Researcher: The site on phosphohistidine phosphatase SixA mixes exposed nonpolar side chains with acidic and basic ones. How does a small helical binder cover the greasy parts without stranding a charge?

The target is MRRLMLLRHAKTETDAPSGRDQDRRLDDRGHKDAARMGDWIATHPPFPDTVLVSHAARARQTWDIAWEAMKDRVPPPQVEILPELYGADPAVILDTIRTATAPADPKQLLLVGHNPGMHEVALMLIGGGDPDGAKALGHNLPTAGLAIFDFDVKDWDDVAYRRGKLVLFVSPKLLR

The starting minibinder is QSDFESDEEWKFQKELMRIVLRHRLAENGAKSYDELTDDQKAELNKIVGDFFGSPQDAAALLRQ

Computed backbone of the complex, before any changes:
Amino acid sequence: MRRLMLLRHAKTETDAPSGRDQDRRLDDRGHKDAARMGDWIATHPPFPDTVLVSHAARARQTWDIAWEAMKDRVPPPQVEILPELYGADPAVILDTIRTATAPADPKQLLLVGHNPGMHEVALMLIGGGDPDGAKALGHNLPTAGLAIFDFDVKDWDDVAYRRGKLVLFVSPKLLR
Amino acid sequence: QSDFESDEEWKFQKELMRIVLRHRLAENGAKSYDELTDDQKAELNKIVGDFFGSPQDAAALLRQ
Repeated sequence: MRRLMLLRHAKTETDAPSGRDQDRRLDDRGHKDAARMGDWIATHPPFPDTVLVSHAARARQTWDIAWEAMKDRVPPPQVEILPELYGADPAVILDTIRTATAPADPKQLLLVGHNPGMHEVALMLIGGGDPDGAKALGHNLPTAGLAIFDFDVKDWDDVAYRRGKLVLFVSPKLLR
Repeated sequence: QSDFESDEEWKFQKELMRIVLRHRLAENGAKSYDELTDDQKAELNKIVGDFFGSPQDAAALLRQ
């Protein structure tokens, strides 16, 4: 059994002072939502063993703020910043998941990334589970939205489309 | 590659793929499949083929 957690970065400011998209930071709501999702993760074990984060400022901030909310209650995961997750297509995201075995071989894997690729791969992984969650996810994966999948596999490289059991779909809006 | 287990499950998976394909049309600034370039059409058909594990027709899915 392997657990995959897909988290879209939280809400951002429209522009960055640098003018570069990758430097856009979270806005005030994004900070609050990231902390809220960190608190949610800290109260719903099992916890991530490995976290793979897009190198974009907004994704790194989302994880850093979530981790601040978790760190007194949750063992520290291995955290990797991956440039390839920035604006990644579903195929790239799936490849990233499938190569997560080495060296950490996590049982619970968290990715922090971007739409449309995160939303698309989340939909494409659904093979069963919560039908109401799947319907809601079909509508949108909002900022700071979290989709949780279980795979009955021995290795991450056995993860494939249509094989994920959607366990839960949660977002800051749904938690209010 | 296995057969689909039920007619209802097959319909559901097709609907999920239509959502993905509609996102791709919008990302390419296209209102329909026919407005895509040949390279963009090939990309959509690859996505659908990868998803189902066999060659599929993205244009046919978008019409449904």

Modeller: Every structure and binding change here is a model's prediction, not an observation. The binder's first helix lies across target residues P116, E120, L123, M124 and I126, and its second approaches Y161 and R162. Residues numbered up to 64 are the binder's, and higher ones are the target's. Each mutant is compared with the template, the best design so far.

Researcher: Take D3N+E27Q+I47M. D3 has no lasting contact, E27 rests on P116, and I47 grazes M124.

Modeller: This mutant is predicted to bind more tightly and becomes the template. M47 reaches both P90 and M124, Q27 stays on P116, and N3 remains free. Better nonpolar coverage and less negative charge near an acidic patch could both help.

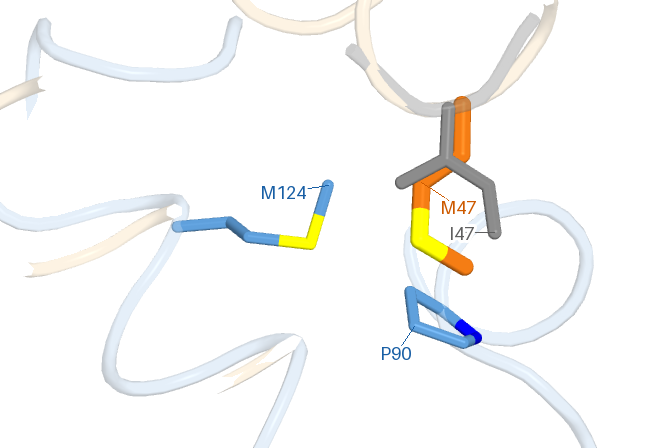
I47M beside target P90 and M124, with the old side chain gray, the new one orange and the target's residues blue. The close-ups each come from a single predicted structure, whose polar contacts are dashed; the discussion ignores those that don't recur across predictions.

Researcher: What about V20Y+R24N+F51Y? V20 sits on E120, L123 and M124, R24 forms a salt bridge with E120, and F51 covers M124, Y161 and R162.

Modeller: It is predicted to bind much more weakly, with no reliable placement on the target. Tyrosine may crowd position 20, and asparagine cannot keep the salt bridge.

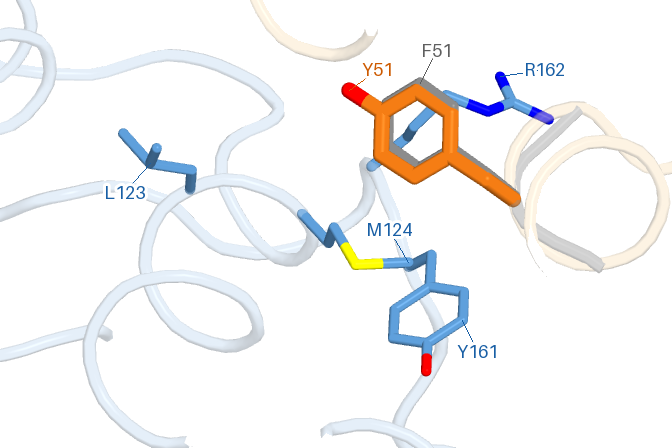
F51Y overlaid on the template's pose, near target L123, M124, Y161 and R162.

Researcher: And E43M+F51D? E43 makes no stable contact, while F51 adds a backbone hydrogen bond with R162 to its packing.

Modeller: Predicted binding is far weaker, and the pose is uncertain. Aspartate probably pays dearly for bringing a charge against M124 and Y161.

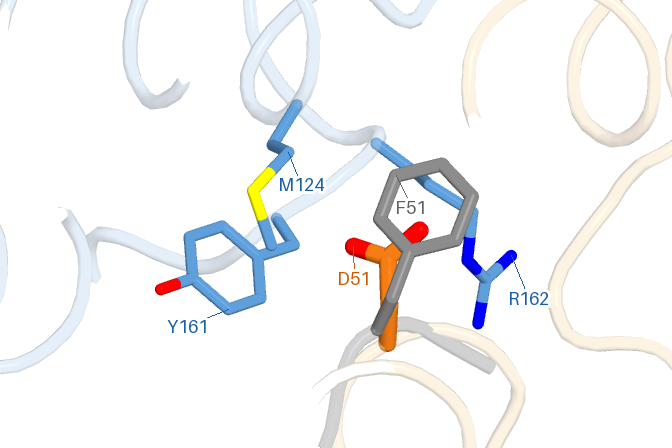
F51D overlaid on the template's pose, near target M124, Y161 and R162.

Researcher: V20A+R24G+F52M alters the valine on L123 and M124, the arginine paired with E120, and a residue with a backbone hydrogen bond to R162.

Modeller: The model finds no convincing pose and predicts much weaker binding. Alanine likely leaves a gap, while glycine removes the charge and may loosen the helix.

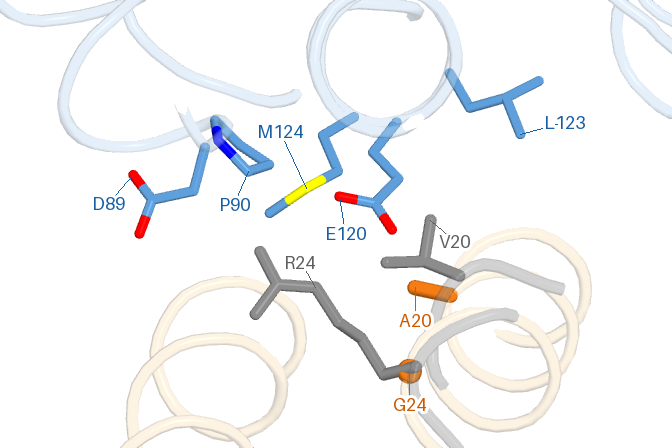
V20A and R24G overlaid on the template's pose, near target D89, E120, L123 and M124.

Researcher: In F12L+I19V+R24F, F12 brushes I126 and A134, I19 lies on L123 and G138, and R24 pairs with E120. What follows?

Modeller: It is predicted to bind more weakly. L12 only skims A134, V19 keeps just L123, and F24 hardly meets E120. The lost salt bridge is a plausible cause.

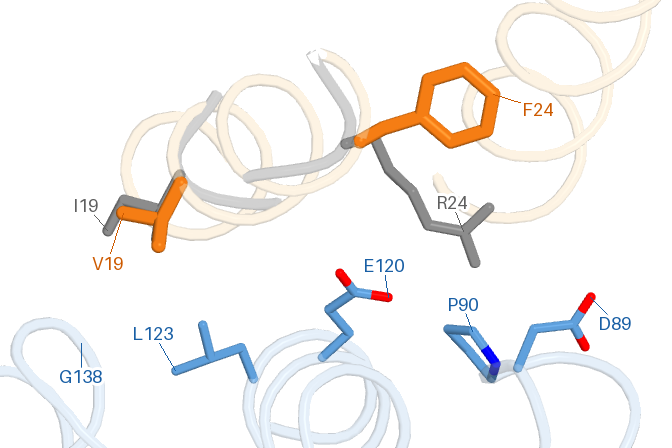
I19V and R24F near target D89, E120, L123 and G138.

Researcher: Consider Q13H+I19M+M47F. Q13 leans on R162, I19 on L123 and G138, and M47 on P90 and M124.

Modeller: Binding is predicted to weaken sharply. H13 gains a hydrogen bond to the I126 backbone and F47 keeps both partners, but M19 leaves L123 and only grazes G138. That loss, or a rigid ring at 47, may outweigh the new bond.

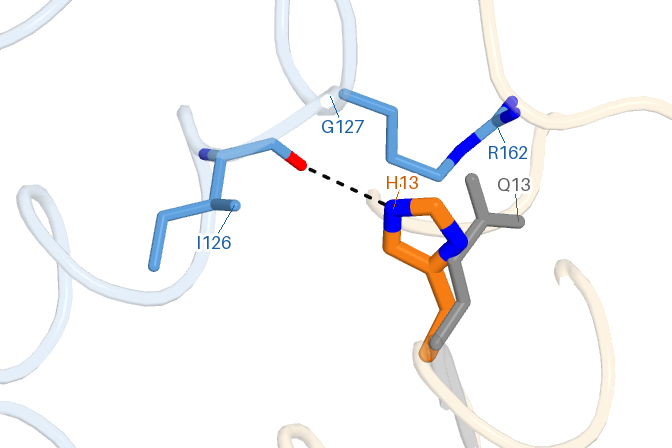
Q13H near target I126, G127 and R162.

Researcher: How does R24K+Q27E+E43R fare? R24 bridges to E120, Q27 touches P116, and E43 is free.

Modeller: Predicted binding is about the same, so the template stays. K24 preserves the salt bridge, suggesting that either positive side chain can serve. E27 still meets P116 but sits near the like-charged E120, and R43 finds no partner.

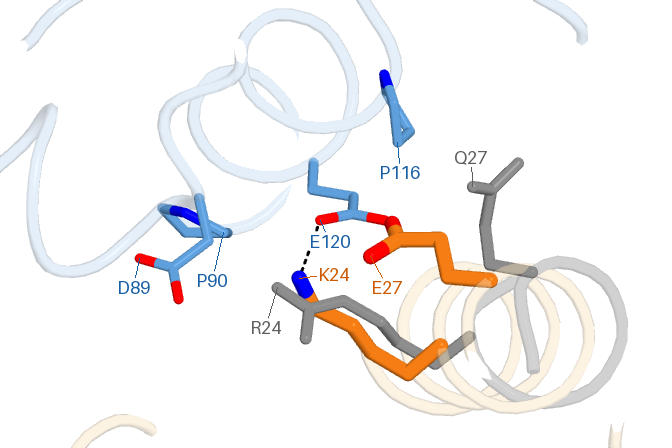
R24K and Q27E near target D89, P116 and E120.

Researcher: Try H23Y+F51Y. H23 skims P116 and E120, and F51 covers M124, Y161 and R162.

Modeller: The prediction is essentially unchanged, and the template stands. Y23 packs against P116, H119 and E120 and hydrogen-bonds to H119, yet there is no net gain. Y51 keeps the old contacts, so the earlier collapse with F51Y more likely came from positions 20 and 24.

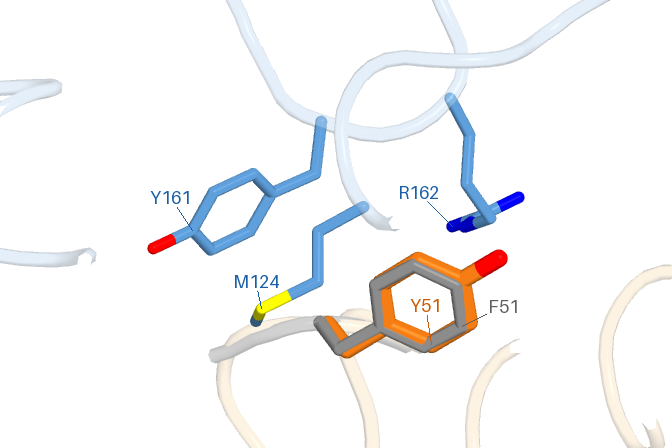
F51Y near target M124, Y161 and R162.

Researcher: What of L16F+Q27I+F52I? L16 rests on I126, Q27 on P116, and F52 has its backbone bond to R162.

Modeller: This one is predicted to bind far more weakly. The binder shifts: F16 moves onto L123 and M124, V20 loses L123, and I52 hardly reaches R162. I27 stays on P116. The larger ring may displace the helix, and a new salt bridge from E9 to R162 does not appear to compensate.

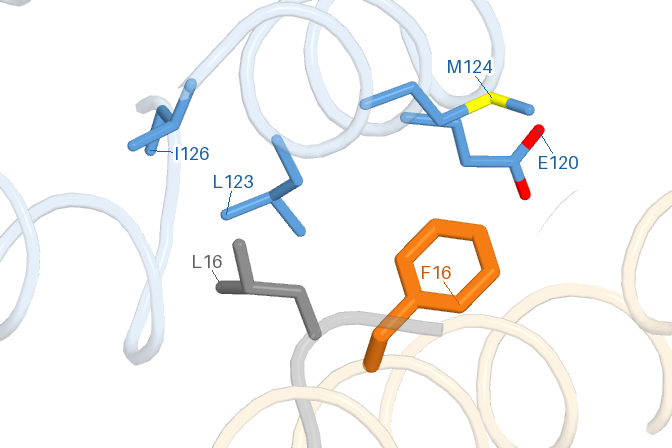
L16F near target E120, L123, M124 and I126.

Researcher: And Q13H+R63N? Q13 lies against R162, and R63, in the third helix, has no steady partner.

Modeller: It is predicted to bind more tightly and is the new template. H13 keeps R162 and hydrogen-bonds to the I126 backbone. Since N63 makes no contact, that bond is the likelier explanation, and the earlier Q13H mutant probably suffered from its other changes.

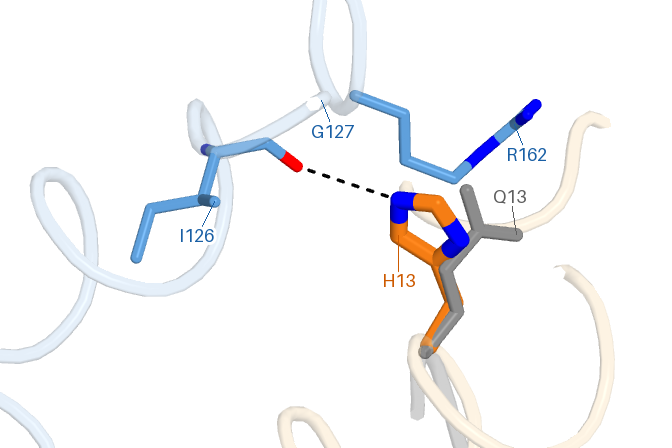
Q13H beside target I126, G127 and R162.

Researcher: In L16D+F52S, L16 sits on I126, and F52 now just brushes R162.

Modeller: Weaker binding is predicted. D16 only grazes L123 and I126, S52 still brushes R162, and M47 loses M124. A carboxylate is probably a poor cover for those nonpolar side chains.

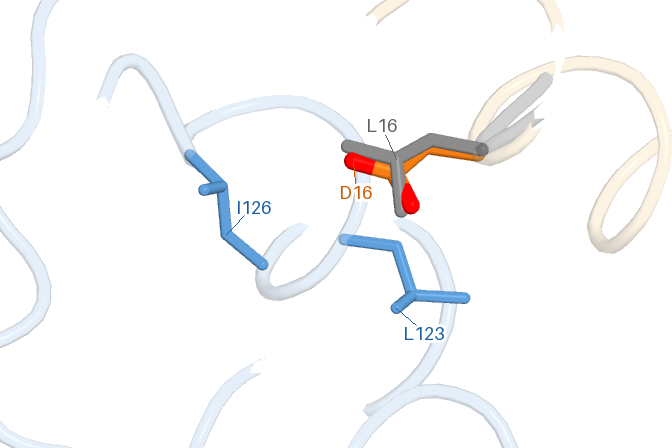
L16D near target L123 and I126.

Researcher: What does Q27E+F52L do, given Q27 on P116 and F52's light contact with R162?

Modeller: It is predicted to bind more weakly. E27 leaves P116, L52 skims R162, and M17 loses M124. Repulsion from E120 is possible, but Q27E was tolerated in another combination, so F52L may matter too.

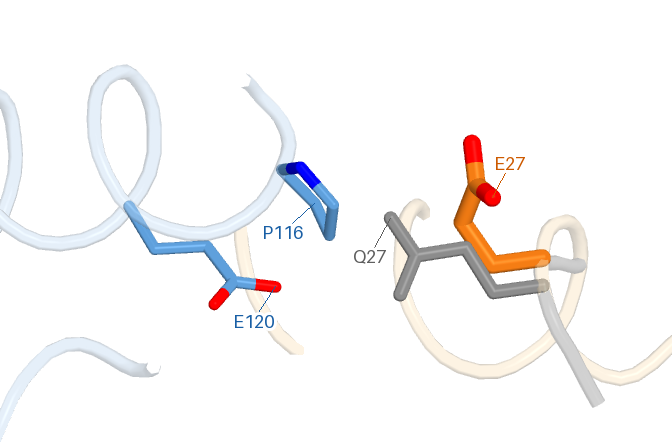
Q27E near target P116 and E120.

Researcher: Take H13V+L16M+R24H. H13 bonds to the I126 backbone, L16 packs against I126, and R24 now bridges both D89 and E120.

Modeller: The model predicts weaker binding. V13 cannot make the side-chain hydrogen bond, M16 moves to L123 and G138, and H24 offers only a hydrogen bond to E120. H23 gains contacts, but apparently too little to offset those losses.

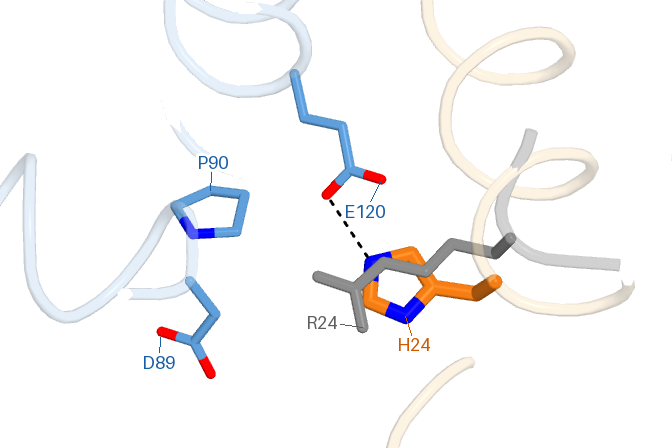
R24H near target D89, P90 and E120.

Researcher: What about I19V+H23Y+F51V? I19 meets L123 and G138, H23 grazes H119 and G138, and F51 covers M124, Y161 and R162.

Modeller: This mutant is predicted to bind more tightly and takes over as template. V19 keeps L123, and Y23 spans P116, H119 and E120, hydrogen-bonding to H119. V51 retains its packing partners but loses the backbone bond to R162, while N3 gains one. F12 moves from I126 to A134 and K135. H23Y brought no gain alongside F51Y, so the smaller valines may let the helices settle differently.

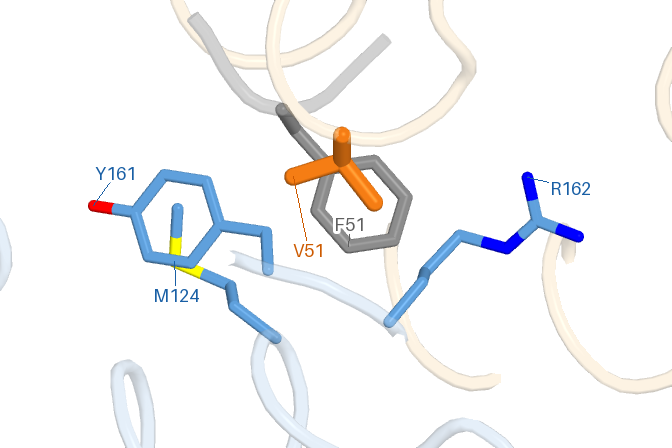
F51V near target M124, Y161 and R162.

Researcher: And A26K+G49T, where neither old residue holds a contact?

Modeller: Predicted binding stays about level, and the template is kept. M17 regains M124, but neither new side chain engages the target, which may explain the indifference.

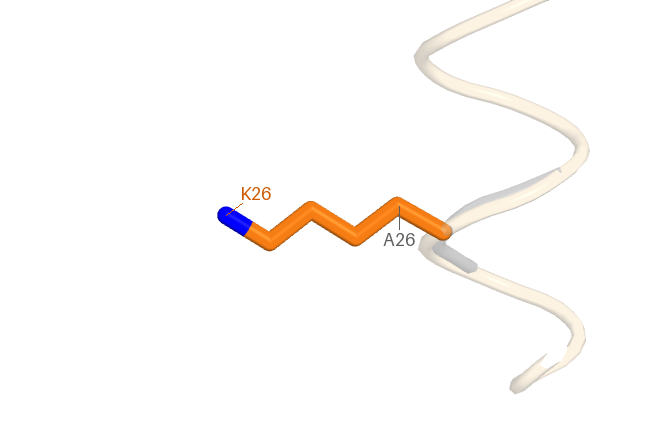
A26K, with no target residue close enough to draw.

Researcher: In L21K+R24Q, L21 has no steady target contact, while R24 bridges D89 and E120.

Modeller: It is predicted to bind much more weakly. Q24 has only a hydrogen bond to E120, and K21 finds no partner. Losing both salt bridges could be costly, though L21K may contribute.

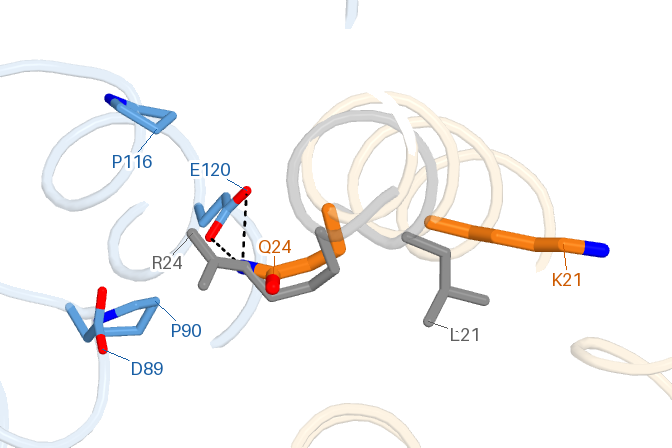
R24Q and L21K near target D89, P90, P116 and E120.

Researcher: How about R24Q+A59L+Q64H? Of these, only R24 engages the target, through those two acids.

Modeller: Far weaker binding is predicted here too. Q24 again trades the bridges for a hydrogen bond, H13 loses its bond to I126, and L59 and H64 remain free. The shared R24Q suggests that the charge matters, though it is never changed alone.

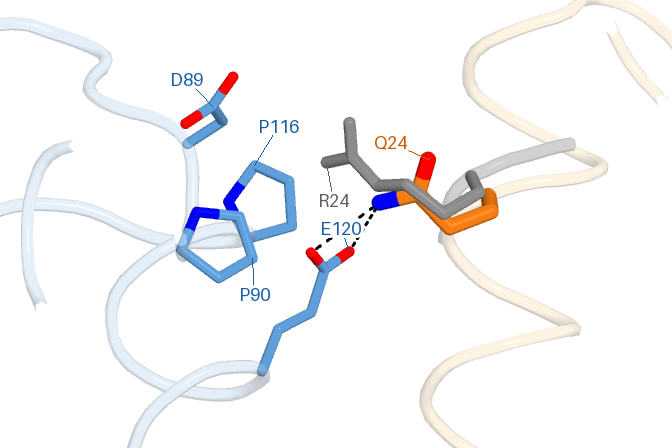
R24Q near target D89, P90, P116 and E120.

Researcher: And L21K+A26K, at two positions without lasting target contacts?

Modeller: Predicted binding weakens greatly. Neither lysine engages the target, yet F12 loses K135 and V20 loses M124. A26K was tolerated earlier, which points to L21K. Target contacts do not explain why; the leucine may support the binder's own core.

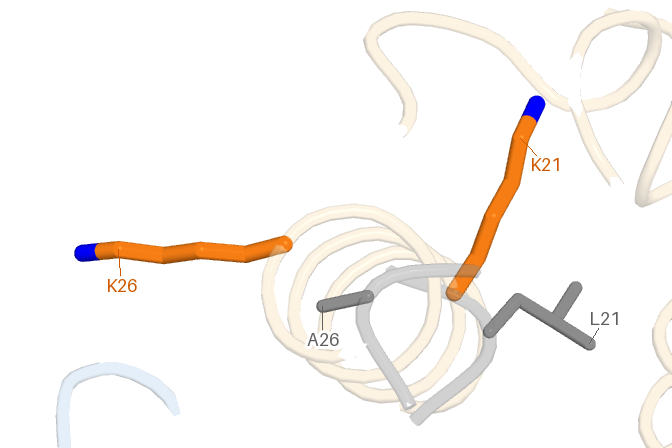
L21K and A26K, with no target residue close enough to draw.

Researcher: Which design comes out best?

Modeller: The template carrying D3N+Q13H+I19V+H23Y+E27Q+I47M+F51V+R63N is predicted to bind far more tightly than the start, with a confidently modelled interface.

Its sequence is QSNFESDEEWKFHKELMRVVLRYRLAQNGAKSYDELTDDQKAELNKMVGDVFGSPQDAAALLNQ

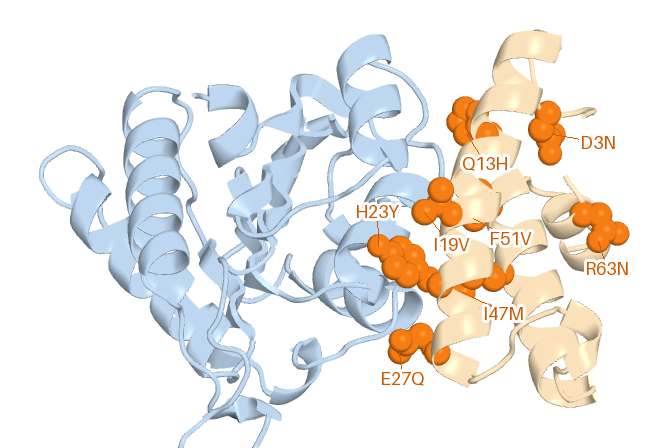
The final complex, with the target pale blue, the binder pale orange and side chains differing from the start as orange spheres.

Researcher: So what does this target want?

Modeller: The predictions favor modest nonpolar side chains over L123, M124 and I126: leucine at 16, valine at 19, 20 and 51, and methionine at 47. They favor a positive charge at 24 facing D89 and E120, histidine at 13 for the I126 backbone, and, in this combination, tyrosine at 23 against H119 and neutral glutamine at 27. They disfavor aspartate at 16 or 51, large rings at 16 or 20, an uncharged residue at 24, and lysine at 21. Because the changes came in groups, each preference is an inference.